Sequence changes in a nanobody designed against pyridoxine/pyridoxamine 5'-phosphate oxidase

Target, pyridoxine/pyridoxamine 5'-phosphate oxidase from Actinomycetes: MGVELSEAVRALIDGRNYAALATINADGGPQTSAMWVGRDGDDLLFSTVAGRSKERNMRRDPRVSVTIMDREDPERYTEIRGRASITPDPERSLDNELSHKYDGRDAGPDAPGAERVIVRVVAERVTGHVR

Starting nanobody, numbered sequentially rather than by an antibody scheme: QVQLQESGGGLVQAGGSLRLTCALSERFNGLYDLGWFRQPPGKEREFVASLLGAFGSTHYTDSVKGRFTISRDNAENTLYLQMNSLKTEDTAVYYCAAGESGDPSDPEDYDYWGQGTQVTVSS

A model of the two together, with the target as the first chain:
């Protein structure tokens, strides 16, 4: 059961701002990567490929932290802590949506045999300067 | 349809230099990492160097730090590995790779791979 996001937080997610997604490695250490991010209501959405280190991390331990900074004023940022769930995206619908948002075109081809997935993050806590 | 093609390998004496080239058929977005891996004779493929995203931060495995330099030419859509002060233990097939942001040293985080180019360092 997630928390409601403010309009200011939703605006950071909806902008062309990059998200820093932190996941937990098998040894308990953090791994952080830059991601394109989308939104479905108050849930954050990410597109990735099954078998990748971040995807394996989230399947093992769904706890994540997401930081989004305003591209023009990076001291305006939010941190969203939550839990990830992963579902297939065989039509690559989210991948293409995010590619349009950030790059203005459909996503390029995935490698042969790649299985695109949607990562849904349900927010449990919001911190940072924009809340 | 996406192709990565290595070239520049060959036979070189220890202490010598080589520059590997990877021609990229696709212009990857700024979240893609580019990397070099190598497979020594009888061993598993191992990480050598990566160039991360549009910002271009570089990472190297310890054994090549100070000797190897990864770089790219955006106009030519080409990735390079400059290898100086080569040692016999650098003998391997070298592969270039591209993948969306992840763990730059993990081959599982790279989606596209070249066919490889042989580097042989003689004593």
């Amino acid at each position: 059961m997630g928390v409601e996001l403010s309009e200011a937080v939703r605006a950071l997610i909806d902008g062309r701002n990059y998200a820093a997604l932190a996941t937990i490695n098998a040894d308990g250490g953090p791994q952080t990567s830059a991601m394109w991010v989308g939104r479905d209501g108050d849930d954050l959405l990410f597109s990735t490929v099954a078998g990748r280190s971040k995807e394996r991390n989230m399947r093992r331990d769904p706890r994540v932290s997401v930081t989004i900074m305003d591209r023009e004023d990076p001291e305006r940022y939010t941190e969203i802590r939550g839990r990830a769930s992963i579902t297939p995206d065989p039509e690559r619908s989210l991948d293409n949506e995010l590619s349009h948002k950030y790059d203005g075109r459909d996503a390029g081809p995935d490698a042969p045999g790649a299985e695109r997935v949607i990562v849904r993050v349900v927010a449990e806590r919001v911190t940072g300067h924009v809340r | 349809q996406v192709q990565l093609q290595e070239s520049g390998g060959g036979l070189v004496q220890a202490g010598g230099s080589l520059r590997l080239t990877c021609a990229l058929s696709e212009r990857f977005n700024g979240l893609y990492d580019l990397g070099w891996f190598r497979q020594p004779p009888g061993k598993e493929r191992e990480f050598v160097a990566s160039l991360l995203g549009a910002f271009g931060s570089t990472h190297y495995t310890d054994s090549v730090k100070g000797r190897f330099t990864i770089s790219r030419d955006n106009a030519e859509n080409t990735l390079y590995l400059q290898m100086n002060s080569l040692k016999t233990e650098d003998t391997a097939v070298y592969y270039c790779a591209a993948g969306e942001s992840g763990d730059p040293s993990d081959p599982e985080d790279y989606d596209y791979w070249g066919q490889g180019t042989q580097v042989t360092v003689s004593s």

All structures and changes in binding described here are computed predictions, not measurements.

The first variant carries G102D, and the predicted outcome is a large decline in binding. Gly102, in the binder's CDR3, only grazes target Gln31 and Lys54, and with aspartate there the complex cannot be modelled reliably. The loop may lack room for a side chain or depend on glycine's flexibility. The starting design remains the parent.

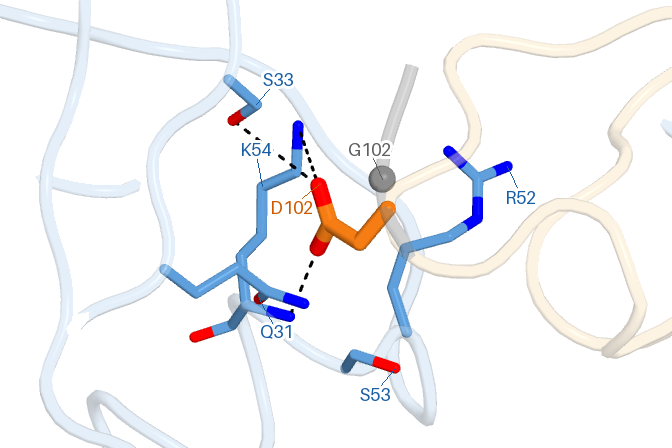
G102D near target Gln31 and Lys54, with the old residue in gray, the new one in orange and target residues in blue. In every panel, a dashed line is a polar contact in that particular model; a bond that most other predictions lack is treated as absent in the text.

After S101N, modelled binding moves downward relative to the parent. Binder Ser101 makes a backbone hydrogen bond to target Lys54, whereas the variant has no dependable placement. Asparagine offers the same backbone atoms, so its larger side chain may be what disturbs the fit.

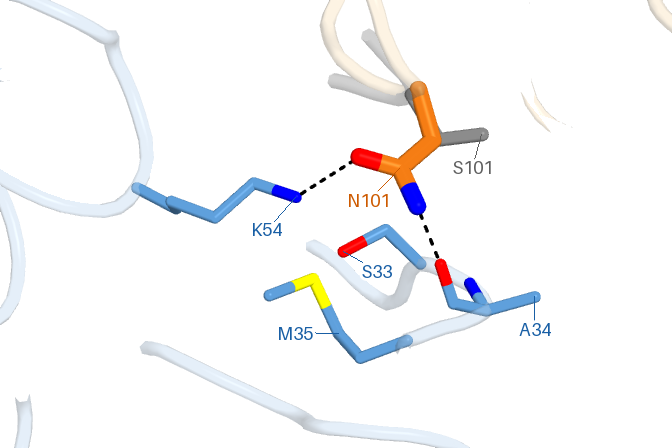
S101N beside target Ser33, Ala34 and Lys54.

With D111E/Y112F, the binder's predicted hold tightens. Glu111 retains the salt bridge to target Arg52, although it lies near the like charge of target Asp110. Phe112 gives up tyrosine's hydrogen bond to the target Pro109 backbone but still rests against Asp110 and Ala111. Binder Ser101 and Asp109 gain backbone hydrogen bonds to Arg52, and Asp109 adds a salt bridge to it. These contacts may explain the gain, which cannot be assigned to either change alone. This variant becomes the parent.

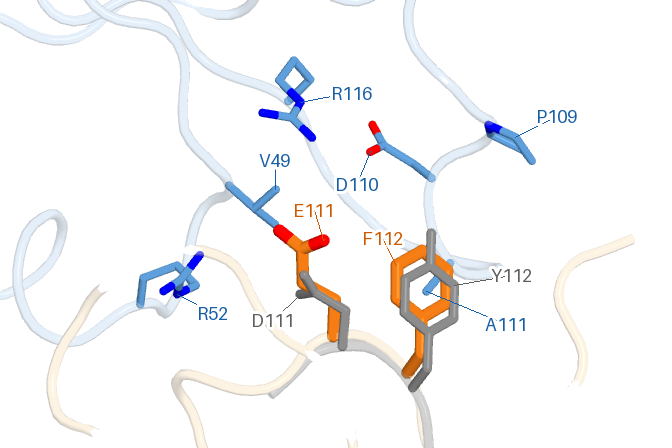
D111E/Y112F with target Arg52, Pro109, Asp110 and Ala111.

Predicted affinity after S101D/D109S is greatly reduced. In the parent, binder Ser101 makes backbone hydrogen bonds to target Arg52 and Lys54, while binder Asp109 pairs with Arg52 and hydrogen-bonds to both the side chain and backbone of target Ser53. The variant yields no reliable complex, suggesting that a carboxylate cannot simply be moved within this network.

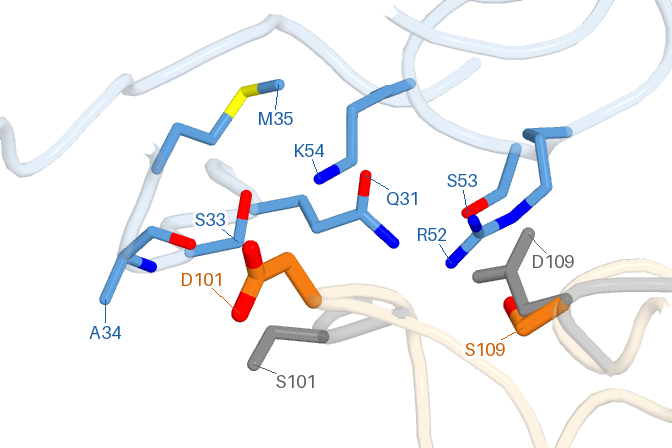
S101D/D109S laid onto the parent's pose, near target Arg52, Ser53 and Lys54.

The changes R27K/D109N bring a steep decline in computed binding. Arg27, in the binder's CDR1, has only marginal contact with target Arg105, whereas Asp109 is closely engaged with target Arg52 and Ser53. Losing the negative charge at 109 is a plausible cause, but the variant's placement is uncertain and the two effects are not separated.

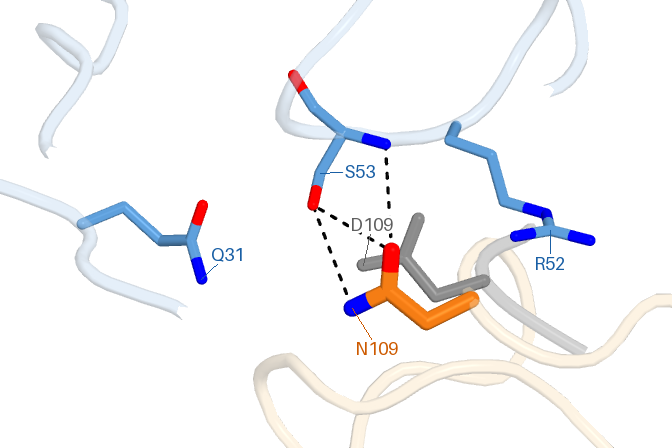
D109N near target Gln31, Arg52 and Ser53.

Following S101T/D109S, modelled binding falls far below the parent's, and no clear binding mode emerges. Threonine adds a branch where the binder's backbone meets target Arg52 and Lys54, and serine lacks the charge and reach that aspartate offers Arg52 and Ser53. Either could be responsible.

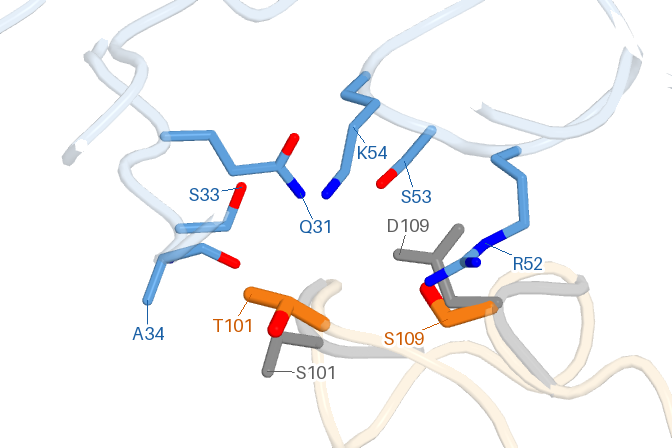
S101T/D109S superimposed on the parent's pose, with target Arg52, Ser53 and Lys54.

With E100L/S101D, the predicted hold loosens sharply. Binder Glu100 forms salt bridges with target Arg52 and Arg116, which leucine cannot replace, and aspartate may crowd the neighboring Ser101 site. The variant cannot be placed well enough to distinguish these explanations.

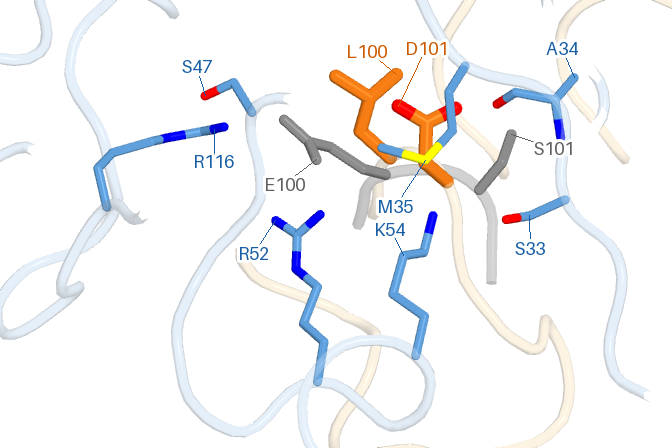
E100L/S101D with target Arg52, Lys54 and Arg116.

Expected affinity after L31T/D109E is much lower, and the bound arrangement is unresolved. Leu31, in the binder's CDR1, sits against a hydrophobic patch of target Tyr18, Ala34, Met35 and Trp36. The smaller, polar threonine probably covers it poorly, while glutamate at 109 keeps the charge but may overshoot target Ser53.

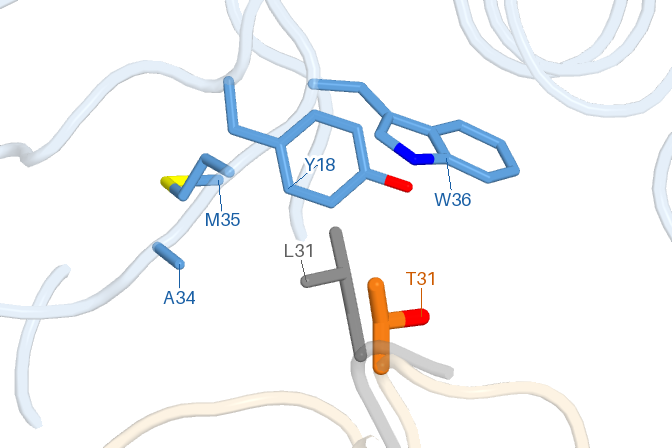
L31T laid onto the parent's pose, against target Tyr18, Ala34, Met35 and Trp36.

The change E111G produces an improvement in predicted binding. Glycine only brushes target Arg52 and Ala111, so the salt bridge from position 111 disappears, as do the backbone hydrogen bonds from binder Glu100, Ser101 and Asp109 to Arg52. Relief of repulsion from target Asp110, or a more relaxed loop, may outweigh these losses. The change is carried forward.

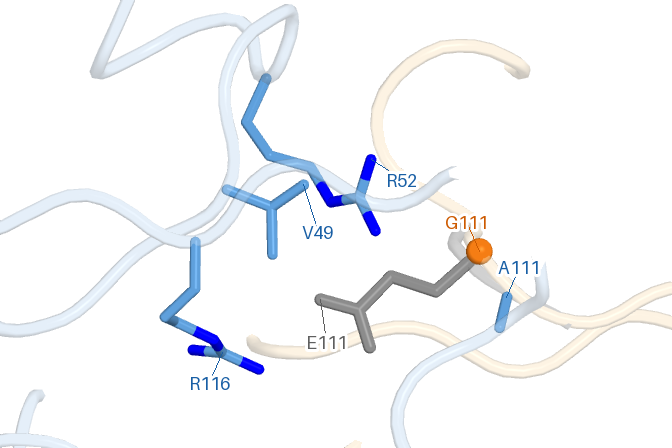
E111G near target Arg52, Ala111 and Arg116.

After D103N/D109Q, computed binding moves far downward, with no trustworthy pose. Binder Asp103 lies at the edge of contact with target Gln31 and Ser53, while Asp109 hydrogen-bonds to Ser53. Both changes remove negative charge near a basic stretch of the target, and the longer glutamine may also misalign those bonds.

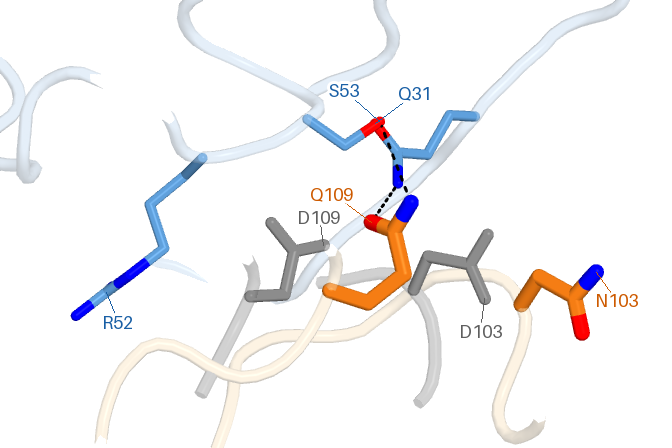
D103N/D109Q with target Gln31, Arg52 and Ser53.

With G102S/F112I, the modelled hold becomes much looser. In the parent, Gly102 skims target Gln31 and Ser33, and Phe112 lies against target Asp110 and Ala111. The new contacts cannot be established, but added bulk at 102 and loss of the flat ring at 112 could both contribute.

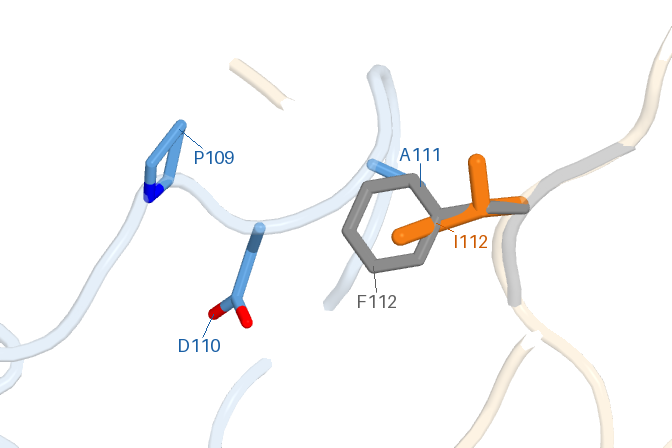
F112I placed on the parent's pose, beside target Pro109, Asp110 and Ala111.

Predicted affinity after G102A is reduced. Alanine packs against target Gln31, which glycine hardly reaches, so the contacts alone do not explain the decline. Together with G102D, this result suggests that the loop needs glycine's small size or backbone freedom.

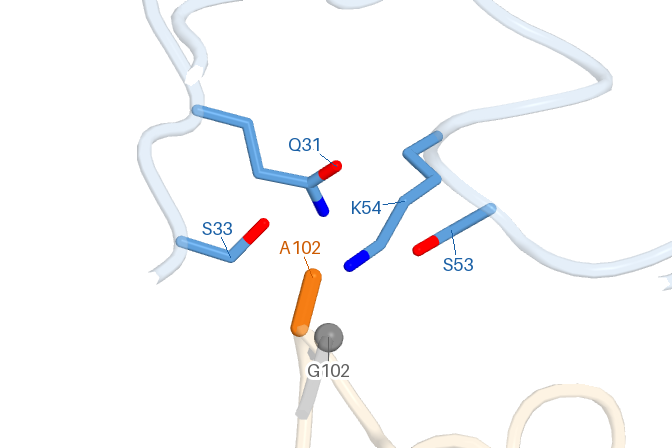
G102A near target Gln31 and Ser33.

Introducing L31Y/D109S leads to a large decline in modelled binding and leaves the complex poorly defined. Tyrosine may be too bulky for leucine's place by target Tyr18 and Trp36, and serine may fail to reproduce aspartate's hydrogen bonds to target Ser53.

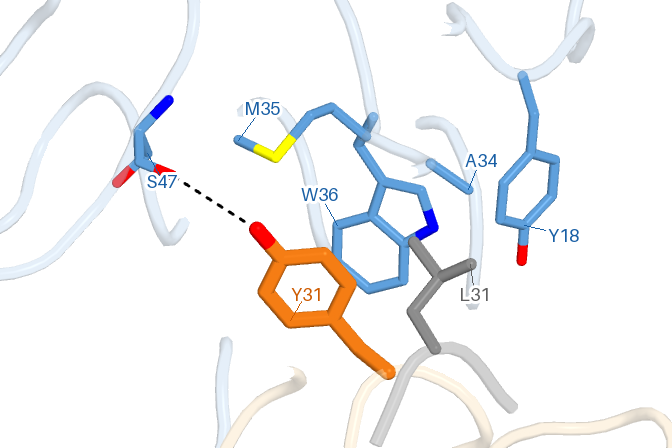
L31Y with target Tyr18, Ala34, Met35 and Trp36.

After E108K, predicted binding moves neither clearly up nor down. Binder Glu108 makes a backbone hydrogen bond to target Arg52, while lysine has only glancing contact with target Gly51, Arg52 and Arg56. Tolerance of a charge reversal suggests that this side chain contributes little. The parent keeps Glu108.

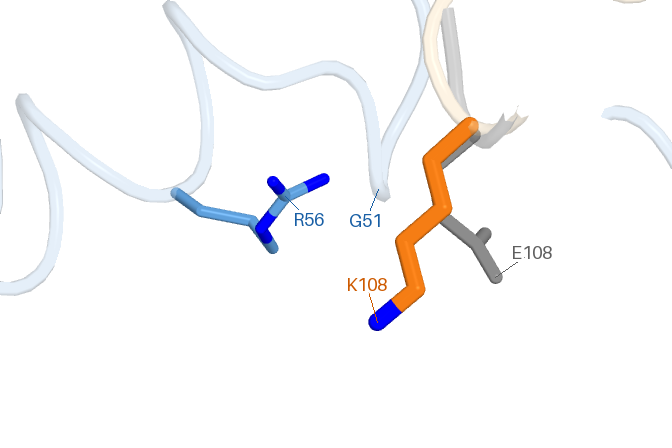
E108K near target Gly51 and Arg56.

With N29M/D109T, the computed hold weakens greatly. Binder Asn29 leans on target Trp36 in the parent, and the variant is too uncertain in position to show whether methionine does likewise. Threonine at 109, branched and uncharged, may suit target Ser53 poorly, though its effect is not isolated.

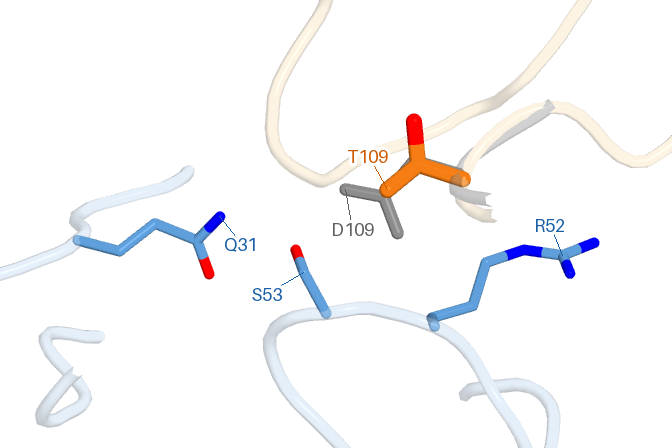
D109T overlaid on the parent's pose, with target Arg52 and Ser53.

Predicted affinity after E26H/D33E is improved. In the binder's CDR1, His26 keeps glutamate's faint contact with target Gly108 and Pro109 but not Arg105, and residue 33 has no consistent target contact before or after. Binder Ser101 gains a hydrogen bond to the target Ala34 backbone, so the benefit may come indirectly through loop positioning. Neither change can be credited alone, and both enter the parent.

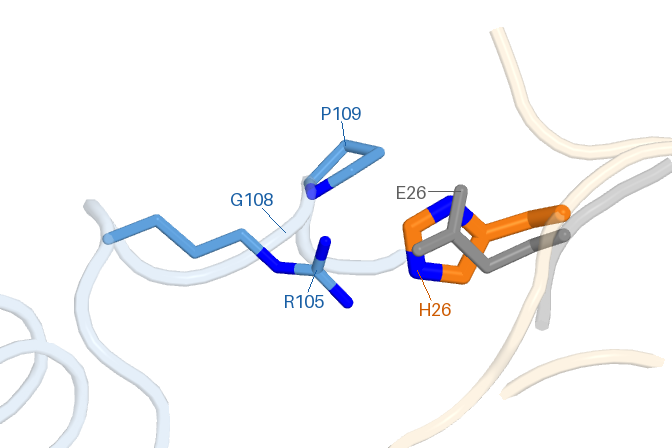
E26H near target Arg105, Gly108 and Pro109.

The pair S101M/D106Q gives a decline in computed binding. Met101 preserves the backbone hydrogen bond to target Lys54 but lacks serine's hydroxyl and loses the bond to target Ala34. Gln106 trades a salt bridge with target Arg56 for slight contact with Ser53. Either loss could account for the result.

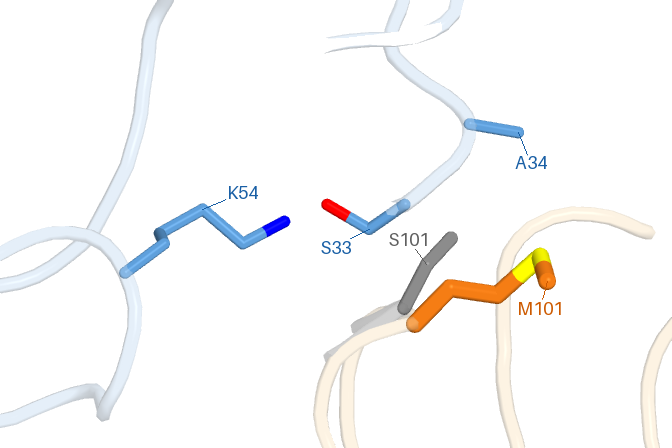
S101M beside target Ser33, Ala34 and Lys54.

Following H26V/L31I, modelled binding drops below the parent's. Val26 loses the light contact with target Gly108 and Pro109. Ile31 still meets target Tyr18 and Ala34 but no longer Met35 or Trp36, and binder Ser101 loses its bond to Ala34. Isoleucine's branching near the backbone may fit the patch less well, although Val26 could also contribute.

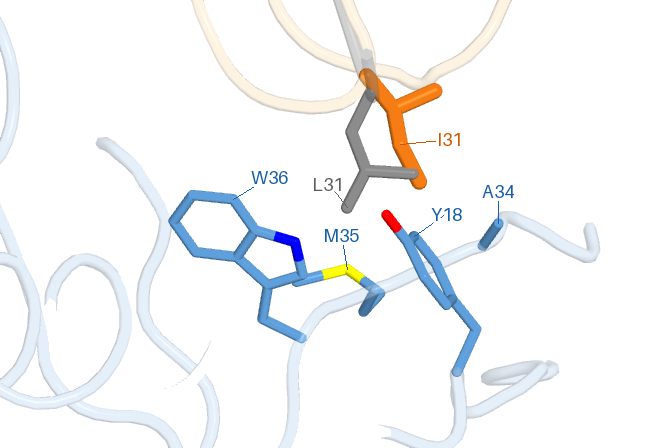
L31I with target Tyr18, Ala34, Met35 and Trp36.

The best design carries E26H/D33E/D111G/Y112F relative to the start. It is predicted to bind far better than the starting nanobody, and its interface is modelled with confidence.

Final sequence: QVQLQESGGGLVQAGGSLRLTCALSHRFNGLYELGWFRQPPGKEREFVASLLGAFGSTHYTDSVKGRFTISRDNAENTLYLQMNSLKTEDTAVYYCAAGESGDPSDPEDYGFWGQGTQVTVSS

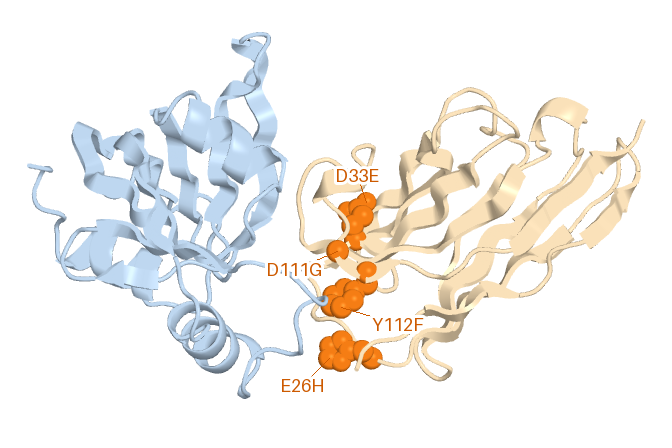
The final complex, with the target in pale blue, the binder in pale orange and side chains differing from the start as orange spheres.

The predictions favor a binder that joins hydrophobic packing by CDR1 to well-placed polar groups in CDR3. Binder Leu31 covers target Tyr18, Ala34, Met35 and Trp36, with binder Asn29 also against Trp36. In CDR3, acidic Glu100 and Asp106 pair with target Arg116 and Arg56, the small Ser101 bonds to target Ala34 and Lys54, and Asp109 bonds to target Ser53. Every variant replacing Asp109 fares far worse, though each also carries a second change. Binder Val2 and the aromatic Phe112 add packing on the target loop from Pro109 to Ala111.

The predictions also favor glycine at binder positions 102 and 111. They argue against larger side chains at 101 or 102, a different shape at 31, and removal of the carboxylates at 100, 106 and 109, with the evidence for Leu31 and those acids coming only from paired changes. Negative charge appears useful only where it is well placed: it seems dispensable at 108, and at 111, close to target Asp110, glutamate is predicted to bind less well than glycine despite forming a salt bridge.